# Side-chain replacements in a minibinder against a bacterial carrier domain-containing protein

The target was a bacterial carrier domain-containing protein, or possibly one domain of it.

Target sequence: MTANNSDNPVVDVKEKVRAFVLEYAAGKGLTEVKDDEPLLTTNIIDSLGSFRMIAFLEETFPLTIEDTDMVPENFQTLNDIESFVAGKLGKASDVAEQTPQPAPATAS

Starting minibinder sequence: NSLEAFMRTPIGRMIGRLISTRALVRRTVRENPGASEETPLAIVVDYRRRHGEYSEEAEHFVRVSVRLERAQ

The predicted pose of the binder on its target:
């Protein structure tokens, strides 16, 4: 087994979060979770789970989740969480283009 | 309005608890400059216990939050 690819946090995000969700929800009988399965509206992640999940993300990845990031759209599915984390890890400045906006209009 | 209706839902209450806990951490860290991380942690955890929202999950979240705020 080689682990050399595991040094890219973006590549591992979905699988790390899947493992967290399955561990948290094991007492609820959950044995699998699909990439697009709702976590919040289904209560797979409940209020206590949300505390654990936010802390897990901030410990696992070099990011800070701001108050404005705390919206259900960022955390509803594994896909949503992966996209959110990738966006935070890709941001280095206020010019990070996470929306599908082109270069400033004056340049186009 | 739609924001008020959302905040009454279970997900809205969950979001509100996260945000309010983080705000308490920020205030507590600022009020205790120079203290070890255990000081604001204990203050926030004790407040949460008194208001019926304590748990190991919340305590861990508070600890991570304290560390992040102090790293500012």
């Amino acid at each position: 087994m080689t682990a050399n690819n595991s040094d890219n946090p973006v590549v591992d995000v979905k699988e790390k979060v899947r493992a967290f969700v399955l561990e948290y929800a094991a007492g609820k009988g959950l044995t699998e979770v699909k990439d697009d399965e709702p976590l919040l509206t289904t209560n797979i992640i409940d209020s206590l789970g949300s505390f654990r999940m936010i802390a897990f993300l901030e410990e696992t990845f070099p990011l800070t989740i701001e108050d404005t990031d705390m919206v259900p759209e960022n955390f509803q599915t594994l896909n949503d969480i992966e996209s959110f984390v990738a966006g935070k890890l890709g941001k280095a400045s206020d010019v990070a283009e996470q929306t599908p906006q082109p270069a400033p209009a004056t340049a186009s | 309005n739609s924001l008020e209706a959302f905040m009454r839902t279970p997900i809205g209450r969950m979001i509100g608890r996260l945000i309010s806990t983080r705000a308490l951490v920020r205030r507590t860290v600022r009020e205790n400059p120079g203290a070890s991380e255990e000081t604001p942690l204990a203050i926030v955890v004790d407040y949460r216990r008194r208001h019926g929202e304590y748990s190991e999950e919340a305590e861990h979240f508070v600890r991570v939050s304290v560390r992040l705020e102090r790293a500012q």

All structures and binding changes described here were computed, not measured in a lab.

## 1. His60Asn

His60Asn, in the binder's third helix, was predicted to weaken binding sharply. The histidine had rested against target Glu59 and hydrogen-bonded to it, whereas the variant could not be placed reliably on the target. Asparagine also forms hydrogen bonds, but may have been too short here.

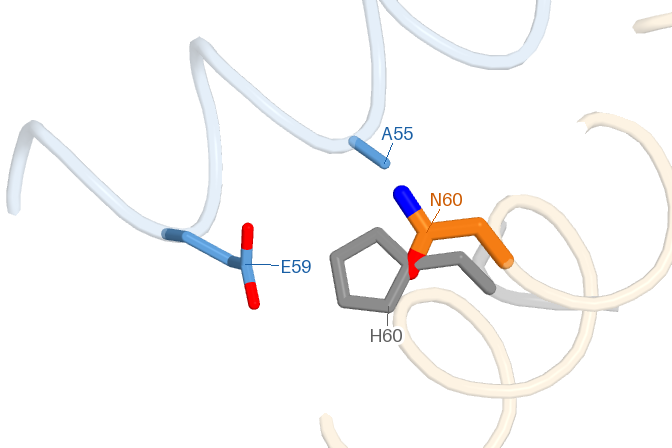
His60Asn overlaid on the earlier pose, with the old side chain in gray, the new one in orange, and target Ala55 and Glu59 in blue. Dashes in these pictures mark polar contacts in a single prediction; the text goes by what most predictions agree on, which may be fewer bonds.

## 2. Ile19Val and Phe61Leu

Ile19Val in helix 1 and Phe61Leu in helix 3 together ranked far worse. Ile19 had touched target Asp67 and Met70, while Phe61 had covered target Phe51, Ile54 and Ala55. Both replacements removed hydrophobic bulk, and no dependable complex emerged, but their effects could not be separated.

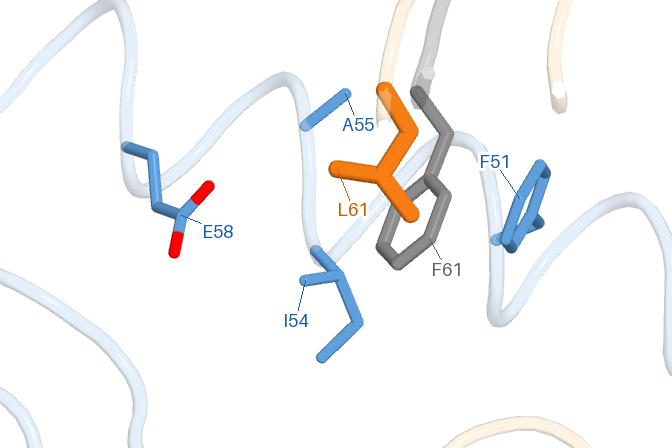
Phe61Leu beside target Phe51, Ile54, Ala55 and Glu58.

## 3. Arg22Leu

Predicted affinity fell steeply with Arg22Leu in helix 1. The arginine had formed a salt bridge with target Glu58 and a hydrogen bond to the backbone of target Ile65. Leucine's side chain can make neither, which probably explains why the binding mode became uncertain.

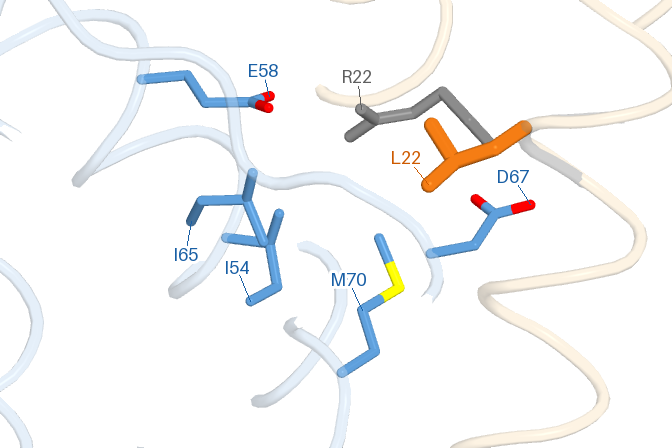
Arg22Leu overlaid on the earlier pose, near target Glu58, Ile65 and Asp67.

## 4. Met7Ala

Met7Ala, early in helix 1, was favored by the calculation and became the best design so far. Neither side chain contacted the target consistently in this comparison, and binder Phe61 lost touch with target Ala55. The contacts did not explain the gain.

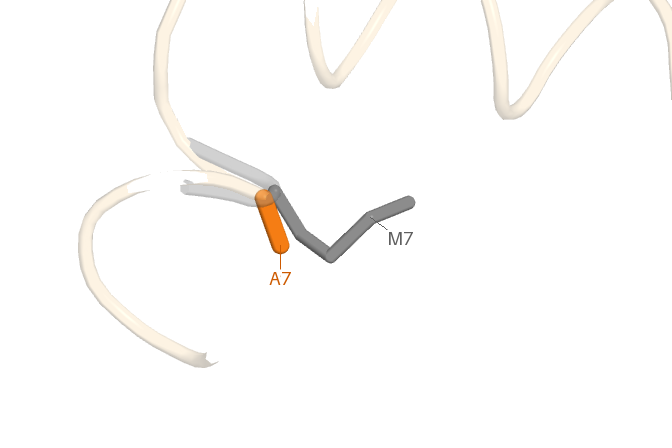
Met7Ala, with no target residue near enough to draw.

## 5. Leu18Phe

Leu18Phe was predicted to impair binding severely. From helix 1, the leucine had nestled among target Ser50, Phe51, Ile54 and Met70. Phenylalanine is also hydrophobic, yet gave no convincing complex, suggesting that its larger, rigid ring fitted this patch poorly.

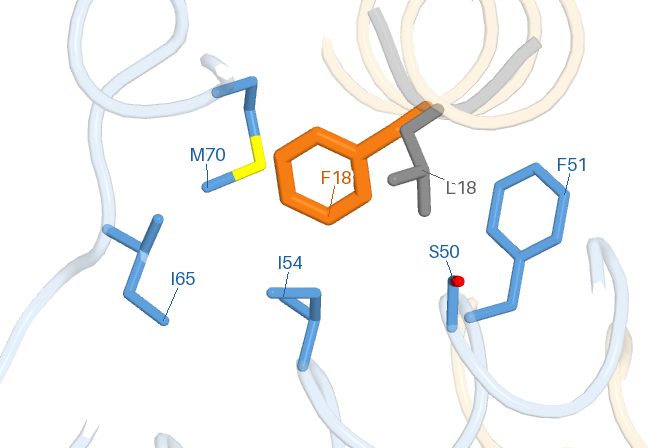
Leu18Phe among target Ser50, Phe51, Ile54 and Met70.

## 6. Ile11Gly

The calculation strongly disfavored Ile11Gly in helix 1. Isoleucine had lain against target Leu40, Thr41 and Pro72, and without it the binder's placement was unresolved. Glycine probably removed useful nonpolar contact with these loop residues and may also have loosened the helix.

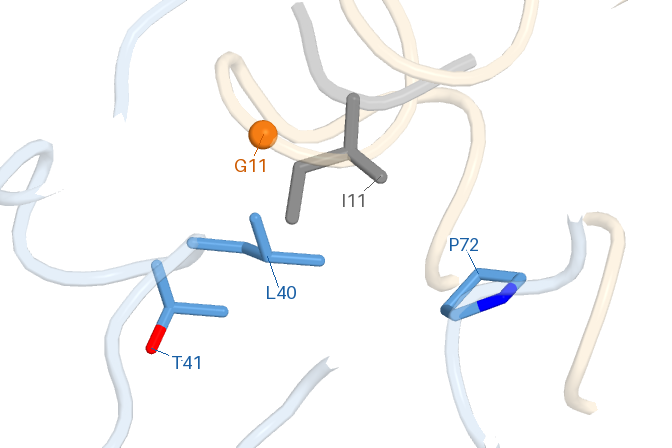
Ile11Gly facing target Leu40, Thr41 and Pro72.

## 7. His60Arg

Predicted affinity rose with His60Arg, which joined Met7Ala in the best design so far. Histidine's hydrogen bond to target Glu59 gave way to a salt bridge, and the arginine lay along both Glu59 and target Arg52. Binder Val64 also gained contact with target Glu58. The longer reach and charge pairing apparently outweighed repulsion from the nearby Arg52.

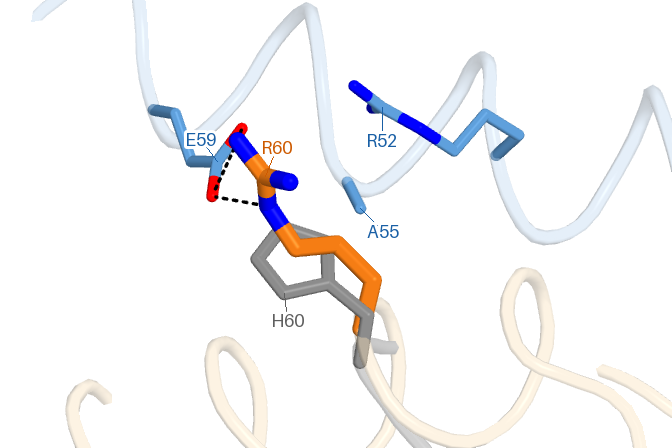
His60Arg beside target Arg52, Ala55 and Glu59.

## 8. Pro10Arg and Ala23Lys

Pro10Arg and Ala23Lys, both in helix 1, were together predicted to strengthen binding and were carried forward. Neither original residue had engaged the target steadily. Arg10 hydrogen-bonded to the backbone of target Leu40 and Thr41, and also to target Asn43, against which it rested. Lys23 only grazed target Asp67. Meanwhile, binder Phe6 lost contact with target Pro72, and binder Ile15 with target Val71.

The new hydrogen bonds offer a plausible explanation, as does removing a proline from a helix, but neither replacement was tested alone.

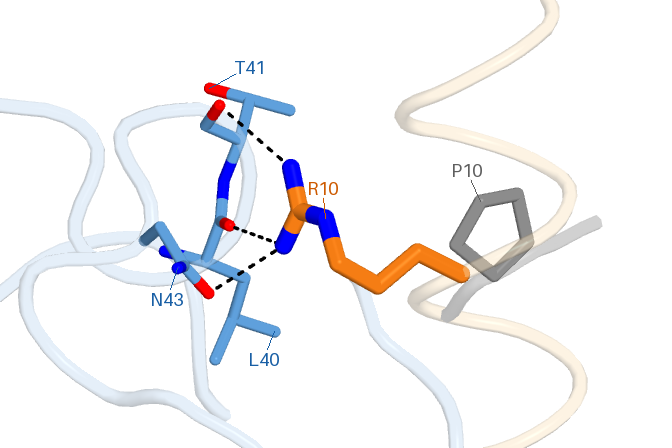
Pro10Arg next to target Leu40, Thr41 and Asn43.

## 9. Ile11Tyr and Leu18Lys

Combining Ile11Tyr with Leu18Lys ranked far worse than the best design so far. Ile11 had met target Leu40, Thr41 and Pro72, and Leu18 had met target Ser50, Phe51 and Ile54. The variant had no trustworthy pose. Tyrosine may have crowded the loops, or lysine may have brought charge into a largely nonpolar patch, or both.

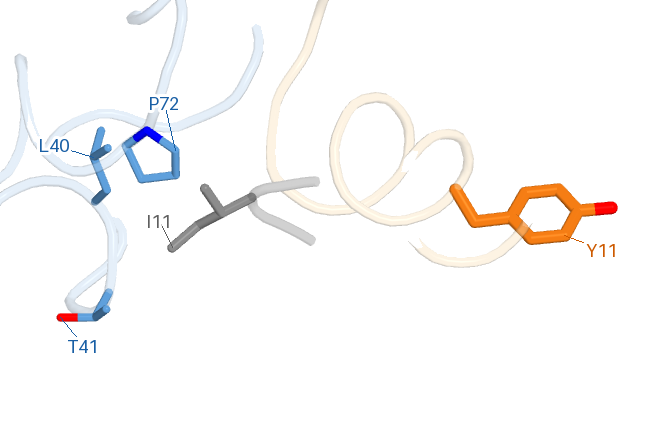
Ile11Tyr overlaid on the earlier pose, near target Leu40, Thr41 and Pro72.

## 10. Arg26Thr

Arg26Thr, farther along helix 1, caused a large drop in predicted affinity. Arginine's salt bridge with target Asp67 disappeared, and threonine found no lasting contact. A short, neutral side chain seemed unable to substitute for a long, positive one.

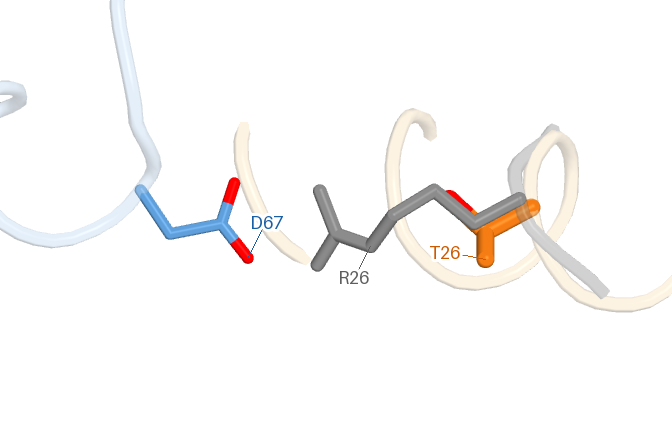
Arg26Thr opposite target Asp67.

## 11. Ile15Phe

Ile15Phe in helix 1 was heavily disfavored by the calculation. Isoleucine had touched target Met70, while phenylalanine also reached target Leu40, Val71, Pro72 and Phe75. The contacts did not explain the loss, a reminder that a broader footprint need not rank better.

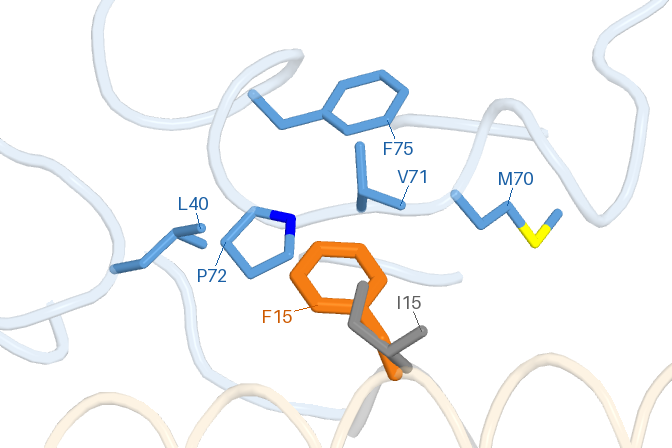
Ile15Phe among target Leu40, Met70, Val71, Pro72 and Phe75.

## 12. Phe61Leu and Leu68Phe

The helix 3 pair Phe61Leu and Leu68Phe was predicted to weaken binding greatly. Leu61 kept target Phe51 but lost Ile54, and position 68 traded target Glu58 and Thr64 for Phe51, Ala55 and Glu59.

The binder shifted, with its Arg22 gaining a salt bridge to target Asp67 while its Met14 and Leu18 lost target Ser50 and Ile54, respectively. Relocating the aromatic ring may have disturbed the seating of both helices, though neither replacement could be singled out.

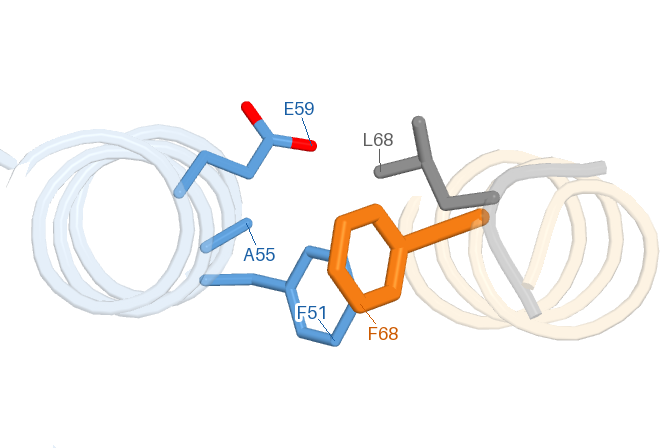
Leu68Phe near target Phe51, Ala55 and Glu59, with the old binder overlaid on the new pose.

## 13. Ile19Val

On its own, Ile19Val ranked far worse. Isoleucine had contacted target Asp67 and Met70, whereas valine left the complex poorly defined. Valine is just one carbon smaller, so this site appeared sensitive to reach. This replacement could have been enough to account for variant 2.

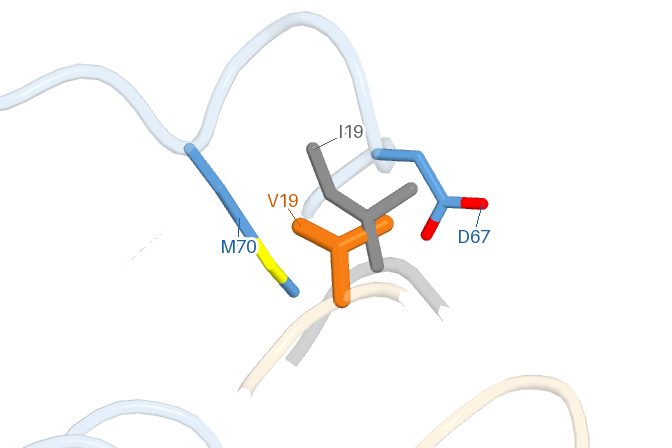
Ile19Val beside target Asp67 and Met70.

## 14. Phe61Leu and Val64Lys

Predicted affinity plunged when Phe61Leu was paired with Val64Lys. Phe61 had leaned on target Phe51 and Ile54, and Val64 on target Glu58 and Glu59. Lysine might seem suited to those acidic neighbors, but no reliable arrangement emerged. Either replacement could have been responsible.

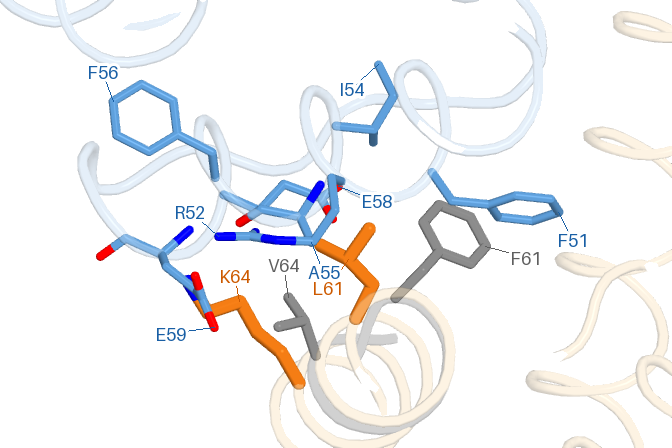
Phe61Leu and Val64Lys overlaid on the earlier pose, near target Phe51, Ile54, Glu58 and Glu59.

## 15. Phe61Val

Phe61Val was predicted to impair binding substantially. Valine retained target Phe51 but touched Ser47 and Leu48 instead of Ile54. Target Asp67 exchanged its salt bridge with binder Arg26 for bridges with Arg22 and Lys23, and binder Glu57 and Ala58 lost target Arg52 and Phe51, respectively. The large ring probably helped seat helix 3 against the target's helix.

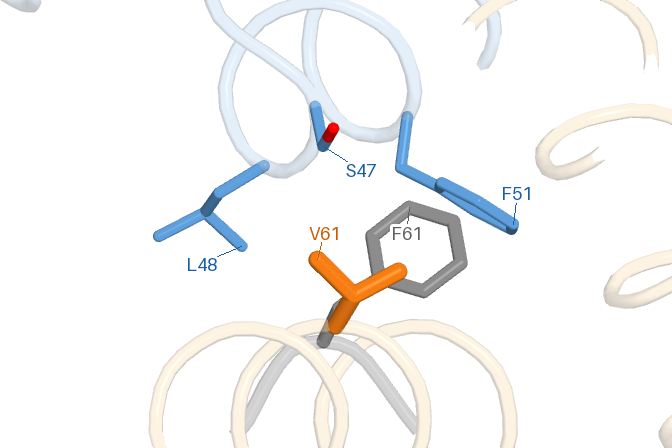
Phe61Val near target Ser47, Leu48 and Phe51, with the old binder overlaid on the new pose.

## 16. Arg60His and Leu68Lys

The calculation strongly disfavored Arg60His combined with Leu68Lys. Position 60 lost contact with target Arg52, and its salt bridge to target Glu59 reverted to a hydrogen bond. Lys68 stayed against target Glu58, lost Thr64, and hydrogen-bonded to the backbone of target Glu58 and Leu63. Undoing the gain from variant 7 likely contributed, but lysine's own effect remained unknown.

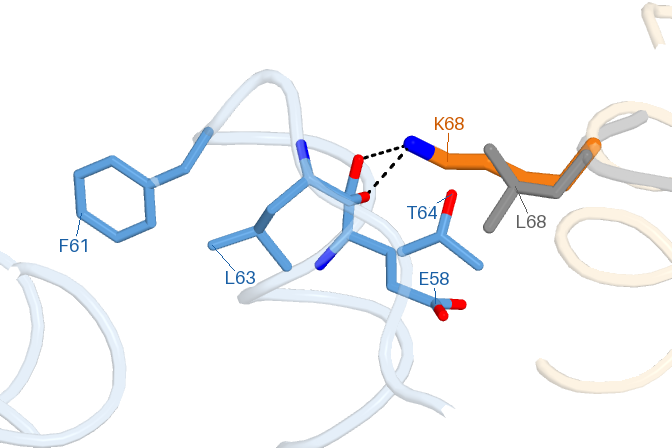
Leu68Lys beside target Glu58, Leu63 and Thr64.

## 17. Lys23Arg

Lys23Arg ranked far worse. Where lysine had only brushed target Asp67, arginine formed a salt bridge, as did binder Arg22. The binder shifted, however, and its Arg10, Met14 and Leu18 no longer rested against target Asn43, Ser50 and Ile54, respectively. The added charge pairing may have come at the expense of fit along helix 1.

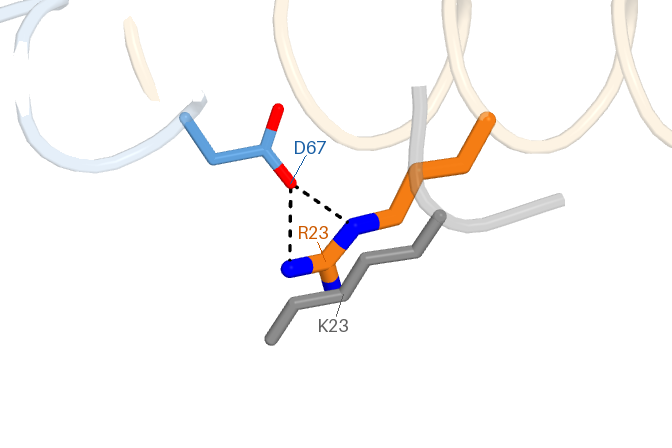
Lys23Arg facing target Asp67.

## 18. Arg22Glu

Arg22Glu was predicted to weaken binding drastically. Arginine had linked target Glu58 and the Ile65 backbone, and the variant gave no credible pose. Glutamate probably forfeited those interactions, as leucine had, while adding repulsion from the target's acidic side chains.

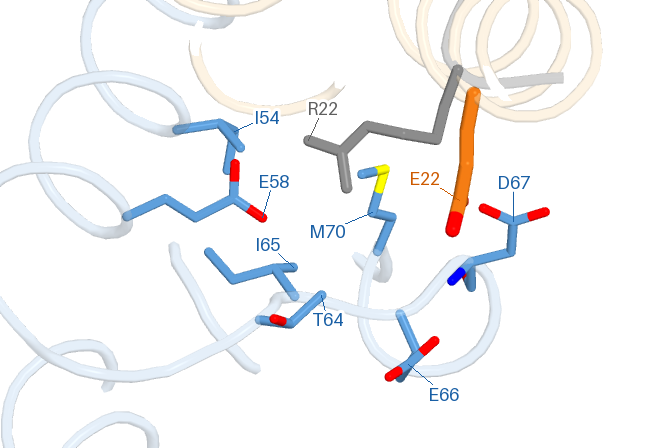
Arg22Glu overlaid on the earlier pose, near target Glu58, Ile65 and Asp67.

## The final design and what the target wants

Variant 8 was the best overall. It carried Met7Ala, Pro10Arg, Ala23Lys and His60Arg, and ranked far better than the start. Its interface was confidently predicted, with binder Ala7 touching target Thr41 in the final model.

Final sequence: NSLEAFARTRIGRMIGRLISTRKLVRRTVRENPGASEETPLAIVVDYRRRHGEYSEEAERFVRVSVRLERAQ

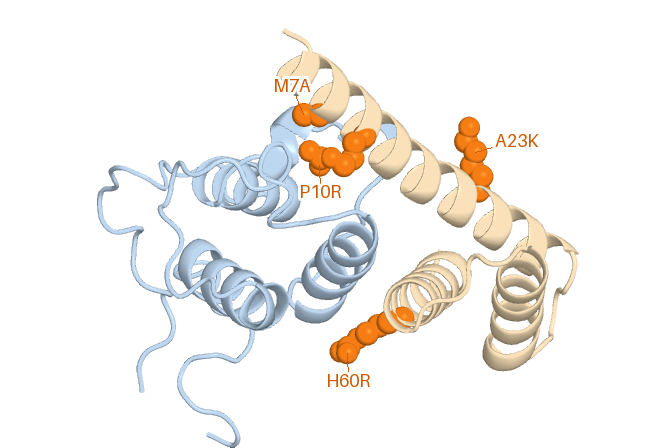
The final complex, with the target in pale blue, the binder in pale orange and side chains that differ from the start as orange spheres.

The predictions favored a closely fitted hydrophobic center. On the binder, that meant Ile11 against target Leu40, Thr41 and Pro72, Ile15 and Ile19 against target Met70, and Leu18 and aromatic Phe61 against target Phe51 and Ile54.

Around that center, they favored long, positive side chains: binder Arg22, Arg26 and Arg60 paired with target Glu58, Asp67 and Glu59, respectively. Binder Arg10 added hydrogen bonds to a target loop, though it was favored only as a pair with Lys23.

The calculations argued against shrinking binder positions 11, 19 or 61, placing phenylalanine at 15 or 18, and giving up arginine at 22 or 26. They also disfavored arginine at 23, where an extra salt bridge came with a shifted pose and lost contacts at the center.